Interviewer: What surface of the target does the binder cover?

Designer: A mostly helical face of a bacterial four helix bundle protein, with aromatic and aliphatic side chains among charged ones. The structures and binding effects discussed here are all computed, not measured.

Interviewer: The target sequence is: MKGDDIAERLLDFSARIVKLANALPKSTVGMHVCGQIVRSGTSAGANYEEARGAESKSDFVHKLAISLKELRETRYWLKVISRTELIAPARMRRITQEADELCRIVSKSISTVRQRKPNAEKRR

The starting design, a 90-residue minibinder, is: SFEEQIAAYEERLEFLEEELEEVSEVFDKKYSALKKVKRKMKKNGPTPESEKEVEKLMLEIVKLLDQMSKIQMEYEDTEMDKEFLEAEYQ

The predicted pose of the binder on its target:
């Protein structure tokens, strides 16, 4: 999975989160979950784009870790929506699966970068 | 040592799992109560009293959801830190 492909999936995911949030009920609980999931769901992609512009390995890993944390929070709110049936659980299946997959992809990207051999690049 | 650090992470994870389970049980009770009140309002029509009870329960539920979110995020952070330590040991 290439960085441009992951970035595109995260953009699509952010758009789906915003669309999903519009389906939440206008109750106190629904509006709260809406605010939380829109913030975390769009911030994940934004932080991934920041990582793509990073100027060091350390900065890159840091930005990816922030993106991963936002994805994990988004996954939590998706599970809350399903458990509370704020949106029918059957309608939540695909977006929740995508959140899980994106979490695994970004986590793997962090692990891969942390394990790269530094002598191949001769950095100062 | 590595063994001591891994054991500390595992103890923290167990504590957080127990804390999450406790808060989740309170959440389940409050959410069930909310559904009961809403069902009665649908059958009998809303009253000022039932509307006040719904608002009270919804505010409590929001607080519990945020508390559970915090516990879950700390759990996943701790899990990731443990995984990074395990990877470094190899």
């Amino acid at each position: 999975m290439k960085g441009d492909d992951i970035a595109e999936r995260l953009l699509d995911f952010s758009a789906r989160i915003v669309k999903l949030a519009n389906a939440l009920p206008k109750s106190t609980v629904g509006m709260h979950v809406c605010g939380q999931i829109v913030r975390s769901g769009t911030s994940a992609g934004a932080n991934y784009e920041e990582a793509r512009g990073a100027e060091s390995k350390s900065d890159f890993v840091h930005k990816l870790a922030i993106s991963l944390k936002e994805l994990r929070e988004t996954r939590y709110w998706l599970k809350v929506i399903s458990r509370t049936e704020l949106i029918a659980p059957a309608r939540m299946r695909r977006i929740t699966q995508e959140a899980d997959e994106l979490c695994r992809i970004v986590s793997k990207s962090i692990s891969t970068v942390r394990q790269r051999k530094p002598n191949a690049e001769k950095r100062r | 040592s590595f063994e001591e650090q891994i054991a500390a992470y595992e103890e923290r994870l167990e504590f957080l799992e127990e804390e999450l389970e406790e808060v989740s049980e309170v959440f389940d009770k409050k959410y069930s109560a909310l559904k009961k009140v809403k069902r009665k309002m649908k059958k009998n029509g809303p009253t000022p009293e039932s509307e006040k009870e719904v608002e009270k329960l919804m505010l409590e539920i929001v607080k519990l959801l945020d508390q559970m979110s915090k516990i879950q995020m700390e759990y996943e952070d701790t899990e990731m830190d443990k995984e990074f330590l395990e990877a470094e040991y190899q």

How do they meet?

Designer: The binder's second helix runs past the target's T28, V29 and H32, across Y76, W77 and V80, and on by R72 toward R114. Its first helix lies against the target's R83 and T84.

Interviewer: What does the binder mutation pair M58Q+M80Q do?

Designer: Predicted affinity rises, and this becomes the best design so far. Both sit in the second helix. M58 rests against the target's S27, T28 and V29; Q58 still touches the latter two and hydrogen bonds to their backbone. M80 only grazes the target's L68 and R72, whereas Q80 hydrogen bonds to R72. Glutamine offers similar reach with a polar tip, which plausibly suits these partners, though neither mutation can be credited alone.

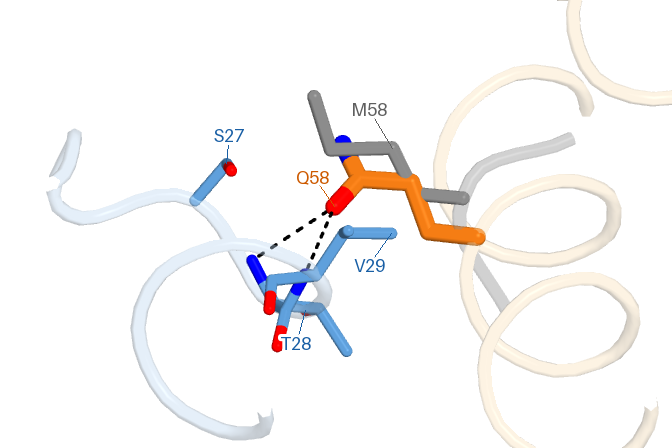
M58Q beside the target's S27, T28 and V29, with the old side chain gray, the new one orange and target residues blue. These views use one predicted model apiece and draw its polar contacts as dashes; the description keeps to bonds found in a majority of the models.

Interviewer: With both glutamines in place, what about D66A?

Designer: It is predicted to bind far worse. D66, in the second helix, touches and hydrogen bonds to the target's H32, while alanine makes no lasting contact. The binder's S69 picks up the target's W77, but its L65 loses a backbone hydrogen bond to the target's Y76. The aspartate appears to be an important polar anchor, and it stays.

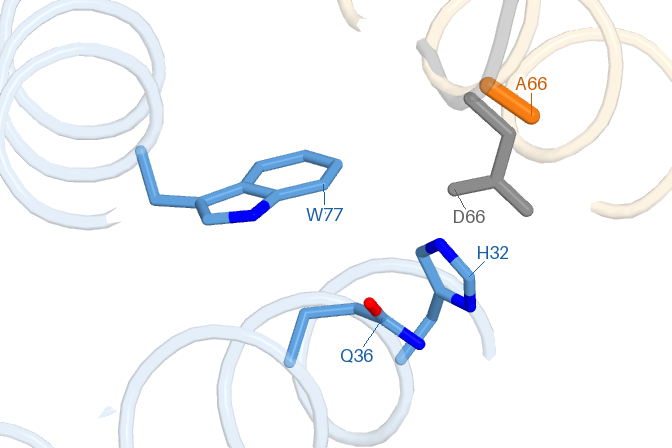
D66A with the target's H32, Q36 and W77.

Interviewer: And D28P+D77I?

Designer: Predicted affinity falls sharply, and the variant has no reliable placement on the target. Both aspartates form salt bridges, D28 from the first helix to the target's R83, and D77 from the second to the target's K69. Neither replacement is charged, and proline tends to disrupt helices, so either could be responsible.

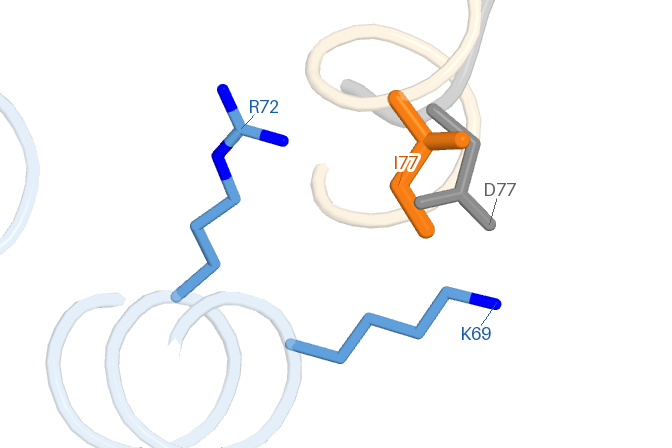
D77I near the target's K69 and R72, with the variant laid onto the earlier design's pose.

Interviewer: How does S69R fare?

Designer: It outperforms in silico and is carried forward as the best design so far. S69, in the second helix, touches the target's Y76 and makes a backbone hydrogen bond with it. Arginine keeps both interactions and extends over the target's E73 and W77, although the binder's D66 no longer lies snugly against H32. Covering more of this aromatic patch may help.

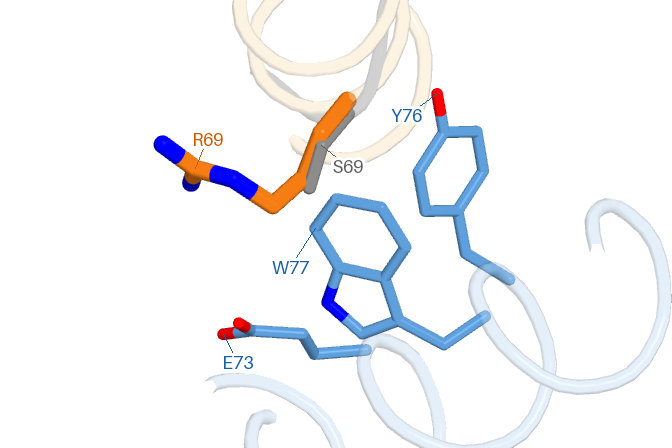
S69R with the target's E73, Y76 and W77.

Interviewer: What happens on adding S24D?

Designer: Predicted affinity is essentially unchanged, so serine stays. By now this first-helix serine has no persistent contact, and aspartate gains a salt bridge to the target's R83. However, the binder's F27 loses touch with the target's T84, and its D77 loses the bridge to K69. These changes may cancel.

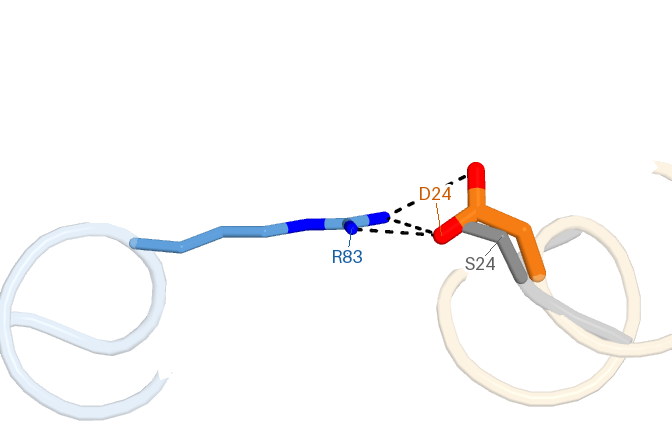
S24D with the target's R83.

Interviewer: What about I61S+D77K?

Designer: This variant is predicted to bind much worse, with no dependable binding arrangement. I61, in the second helix, sits against the target's V29, and serine offers little nonpolar surface in its place. D77K puts a positive charge where aspartate pairs with the target's K69. Both are plausible costs, and they cannot be separated here.

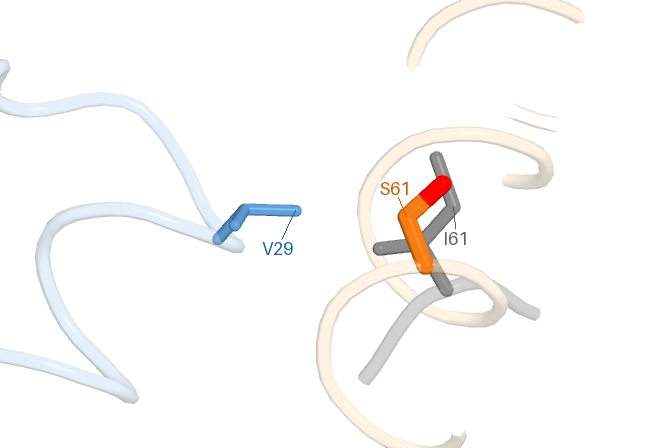
I61S near the target's V29, with the variant laid onto the earlier design's pose.

Interviewer: And K43R?

Designer: It performs about the same in silico and is not kept. Neither lysine nor arginine at this first-helix position engages the target consistently, and the charge is unchanged.

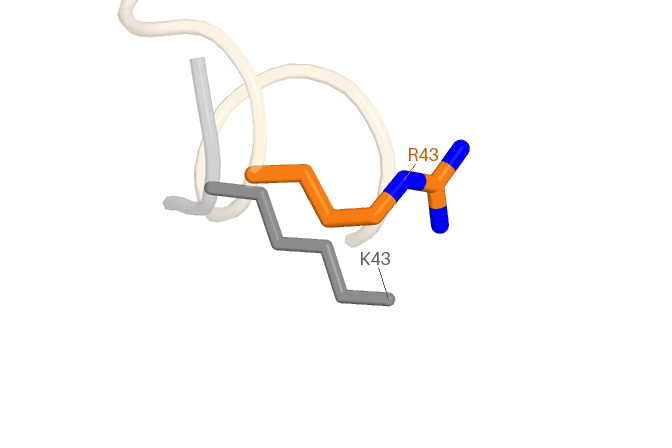
K43R, with no target residue close enough to be drawn.

Interviewer: What does V62I do?

Designer: Predicted binding holds level. V62, in the second helix, nestles against the target's V29 and H32, and isoleucine also reaches T28. There seems to be room for a slightly larger nonpolar side chain but no reward for it, so valine remains.

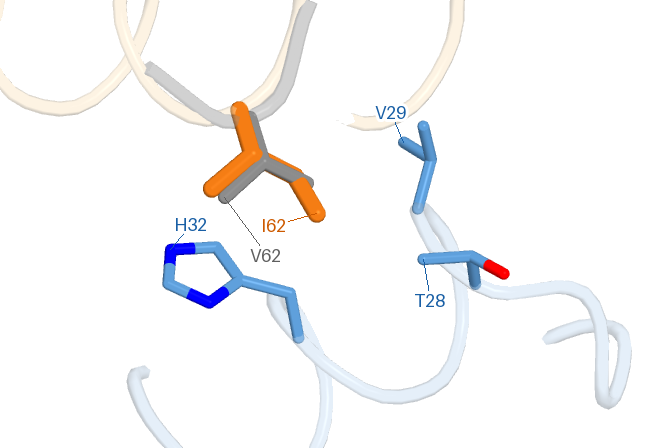
V62I with the target's T28, V29 and H32.

Interviewer: How about V62H+F84D?

Designer: The pair underperforms badly in silico. H62 touches the target's T28 and H32 and hydrogen bonds to H32, but gives up valine's contact with V29. Further along the helix, D84 replaces phenylalanine's packing against the target's R114 with a salt bridge.

The surroundings shift too. The binder's Y31 gains contact with V29 and its L65 with H32, while its Q58 trades a hydrogen bond to T28's backbone for another to that residue. Hydrogen bonds from the binder's Y31 to T84 and E55 to T28 disappear. The new polar contacts apparently fail to repay these losses, whichever mutation is responsible.

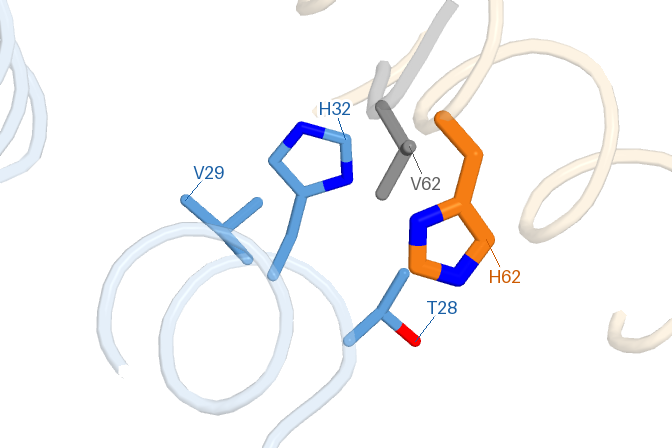
V62H with the target's T28, V29 and H32.

Interviewer: And L59F+D77E?

Designer: Predicted affinity falls steeply, and the complex can no longer be modelled with confidence. L59, in the second helix, only brushes the target's T28, and phenylalanine adds bulk there. Glutamate keeps D77's charge but is longer, which might spoil the pairing with the target's K69. All three variants that replace D77 lose a reliable pose, though each carries another mutation.

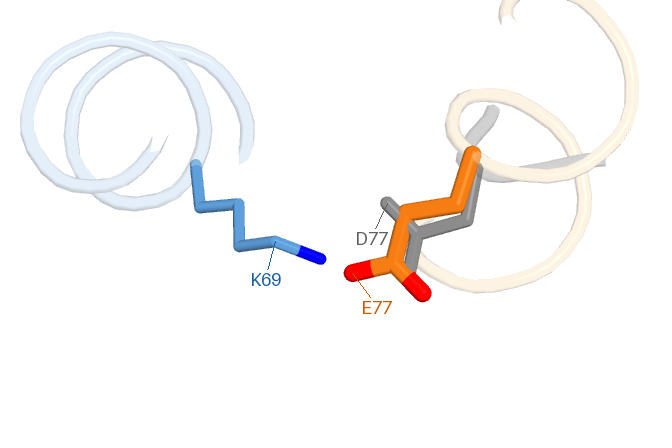
D77E near the target's K69, with the variant laid onto the earlier design's pose.

Interviewer: What comes of Q58L+R69W?

Designer: It is predicted to bind far worse. L58 still touches the target's T28 and V29 but cannot make glutamine's hydrogen bonds to their backbone. W69 lies against the target's R72, E73 and Y76, losing the W77 contact and the backbone hydrogen bond to Y76. The binder's M73 also shifts from E73 to the target's K69. Lost hydrogen bonds or an awkwardly fitting ring could explain the drop.

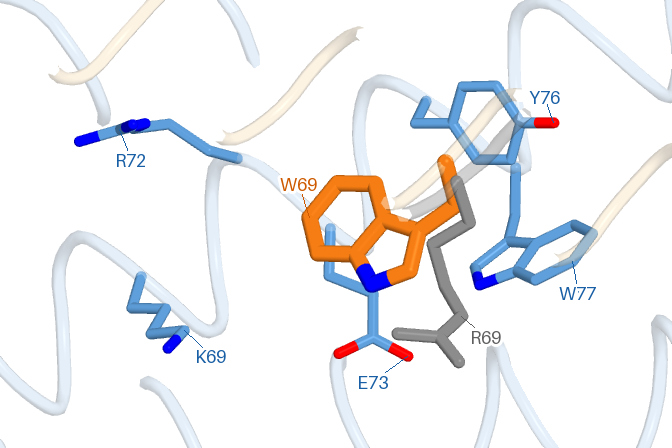
R69W with the target's K69, R72, E73, Y76 and W77.

Interviewer: What about A87V?

Designer: There is no real change in predicted affinity. Near the second helix's end, valine makes fuller contact with the target's Q115, which alanine scarcely reaches, while the binder's F27 loses contact with T84. Extra packing at this edge seems to add little, and alanine stays.

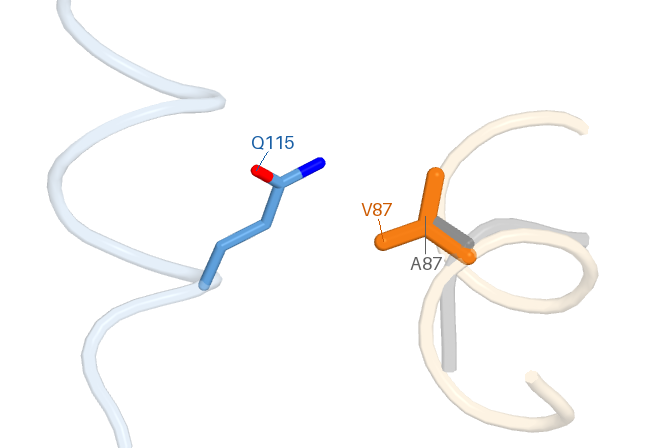
A87V with the target's Q115.

Interviewer: And K43R+V62I together?

Designer: Predicted binding stays level, as it does for each alone. The binder's R43 remains unengaged, and its I62 again adds the target's T28 to V29 and H32. Neither is adopted.

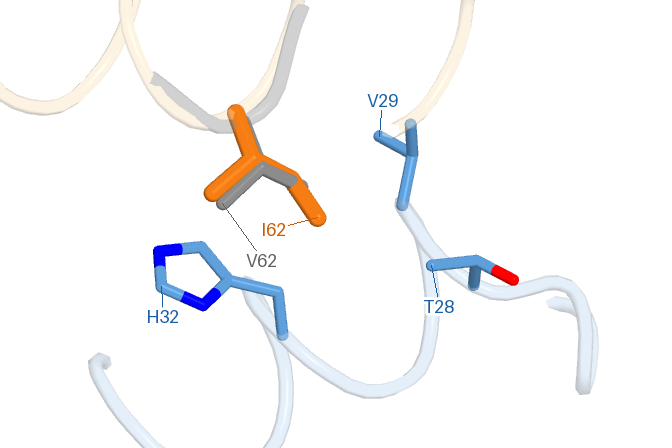
V62I in the double mutant, with the target's T28, V29 and H32.

Interviewer: How does K38Y+D66L fare?

Designer: It strongly underperforms in silico. Position 38, in the first helix, makes no sustained contact with either side chain. L66 touches the target's H32 but cannot hydrogen bond to it. The binder's R69 gains a salt bridge to E73, yet its Q72 loses contact with Y76, and its M73 with the target's R72 and E73. Together with D66A, this suggests that H32 needs a polar partner, although K38Y may contribute.

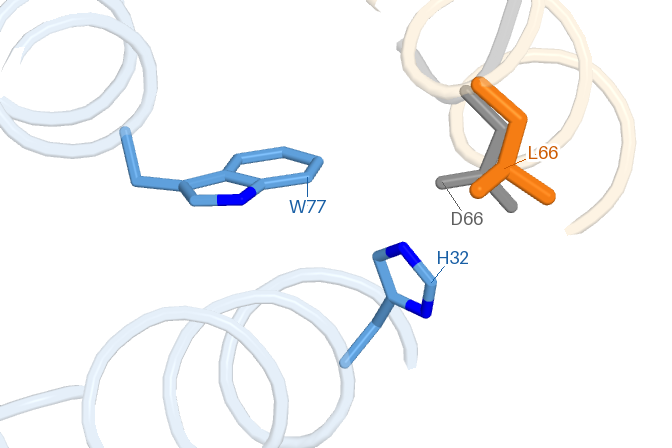
D66L with the target's H32 and W77.

Interviewer: What does R69L+Q72E do?

Designer: It is predicted to bind about as well, and is not taken up. L69 covers the same target residues as arginine, E73, Y76 and W77, without the backbone hydrogen bond. E72, one turn along, leans on Y76 as glutamine does. The binder's M73 gains the target's K69, and its F27 loses T84. In this combination, a positive charge at 69 looks dispensable.

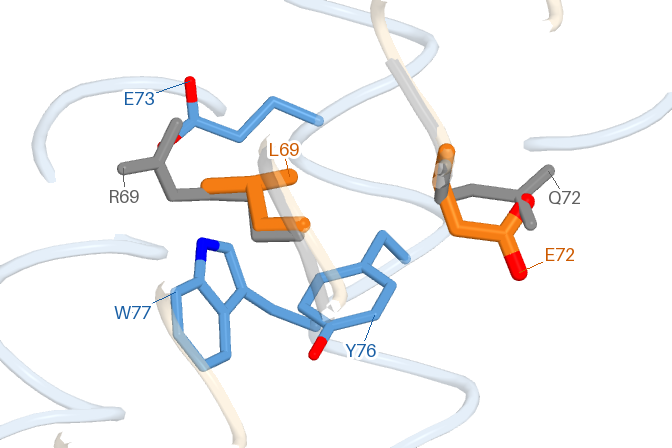
R69L+Q72E with the target's E73, Y76 and W77.

Interviewer: And R69G+A87E?

Designer: Predicted affinity barely moves, so the best design so far stands. G69 retains only the backbone hydrogen bond to the target's Y76, and the binder's M68 loses contact with that ring. Meanwhile, E87 hydrogen bonds to the target's S111. The binder's D66 regains packing with H32, its F84 with I110, and its E88 bridges to R114. Those gains may offset the missing arginine, but the pair cannot establish that.

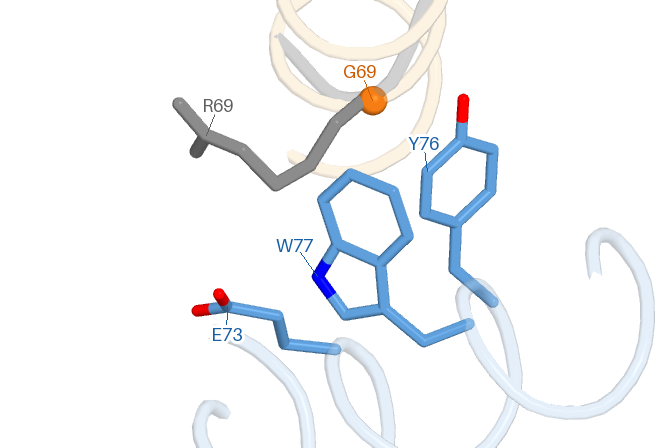
R69G with the target's E73, Y76 and W77.

Interviewer: What about Y31Q?

Designer: It comes out about even in silico and is not kept. Y31, in the first helix, touches the target's T84 and hydrogen bonds to its backbone. Glutamine preserves only the packing, suggesting that this bond contributes little.

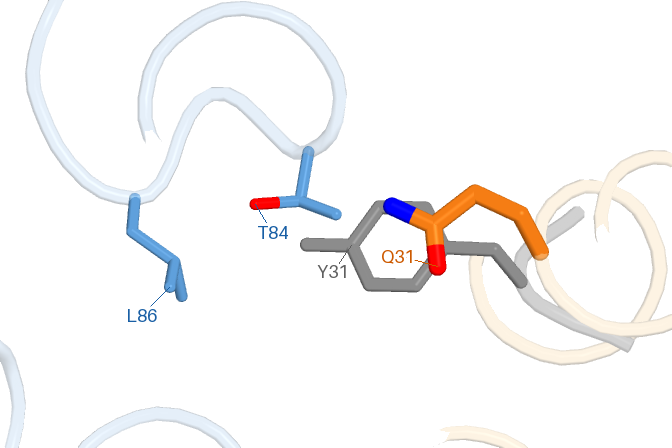
Y31Q with the target's T84 and L86.

Interviewer: Which design is best overall?

Designer: The one carrying M58Q+M80Q+S69R, which is predicted to bind better than the start and has a confidently modelled interface. Its sequence is: SFEEQIAAYEERLEFLEEELEEVSEVFDKKYSALKKVKRKMKKNGPTPESEKEVEKLQLEIVKLLDQMRKIQMEYEDTEQDKEFLEAEYQ

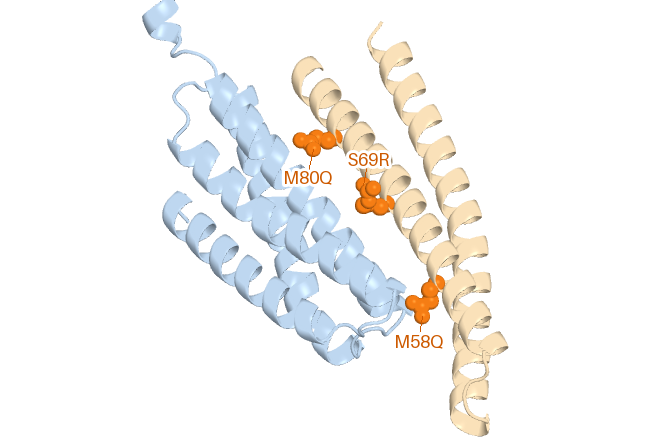
The whole final complex, target pale blue and binder pale orange, with side chains that differ from the start as orange spheres.

Interviewer: So what does this target want from a binder?

Designer: The predictions favor a second helix that combines nonpolar packing with well-placed polar groups. The binder's I61 and a valine or isoleucine at 62 cover the target's V29, while its L65, M68, Q72 and M73 cover the region around Y76. Glutamines at binder positions 58 and 80, favored as a pair, hydrogen bond to the T28 and V29 backbone and to R72. Arginine at 69 is predicted to improve on serine, though leucine and glycine match it when paired with other mutations.

The clearest preference is for the binder's D66 opposite the target's H32. Its E76 and D77 also supply acidic partners for the target's R72, R75 and K69, and its F84 rests on R114.

The predictions argue against nonpolar replacements at 66. Judging from paired mutations only, they also caution against replacing D77, making 61, 62 or 84 polar, putting proline at 28 or phenylalanine at 59, and combining leucine at 58 with tryptophan at 69. Simply adding a contact at 24, 62 or 87 brings no predicted gain.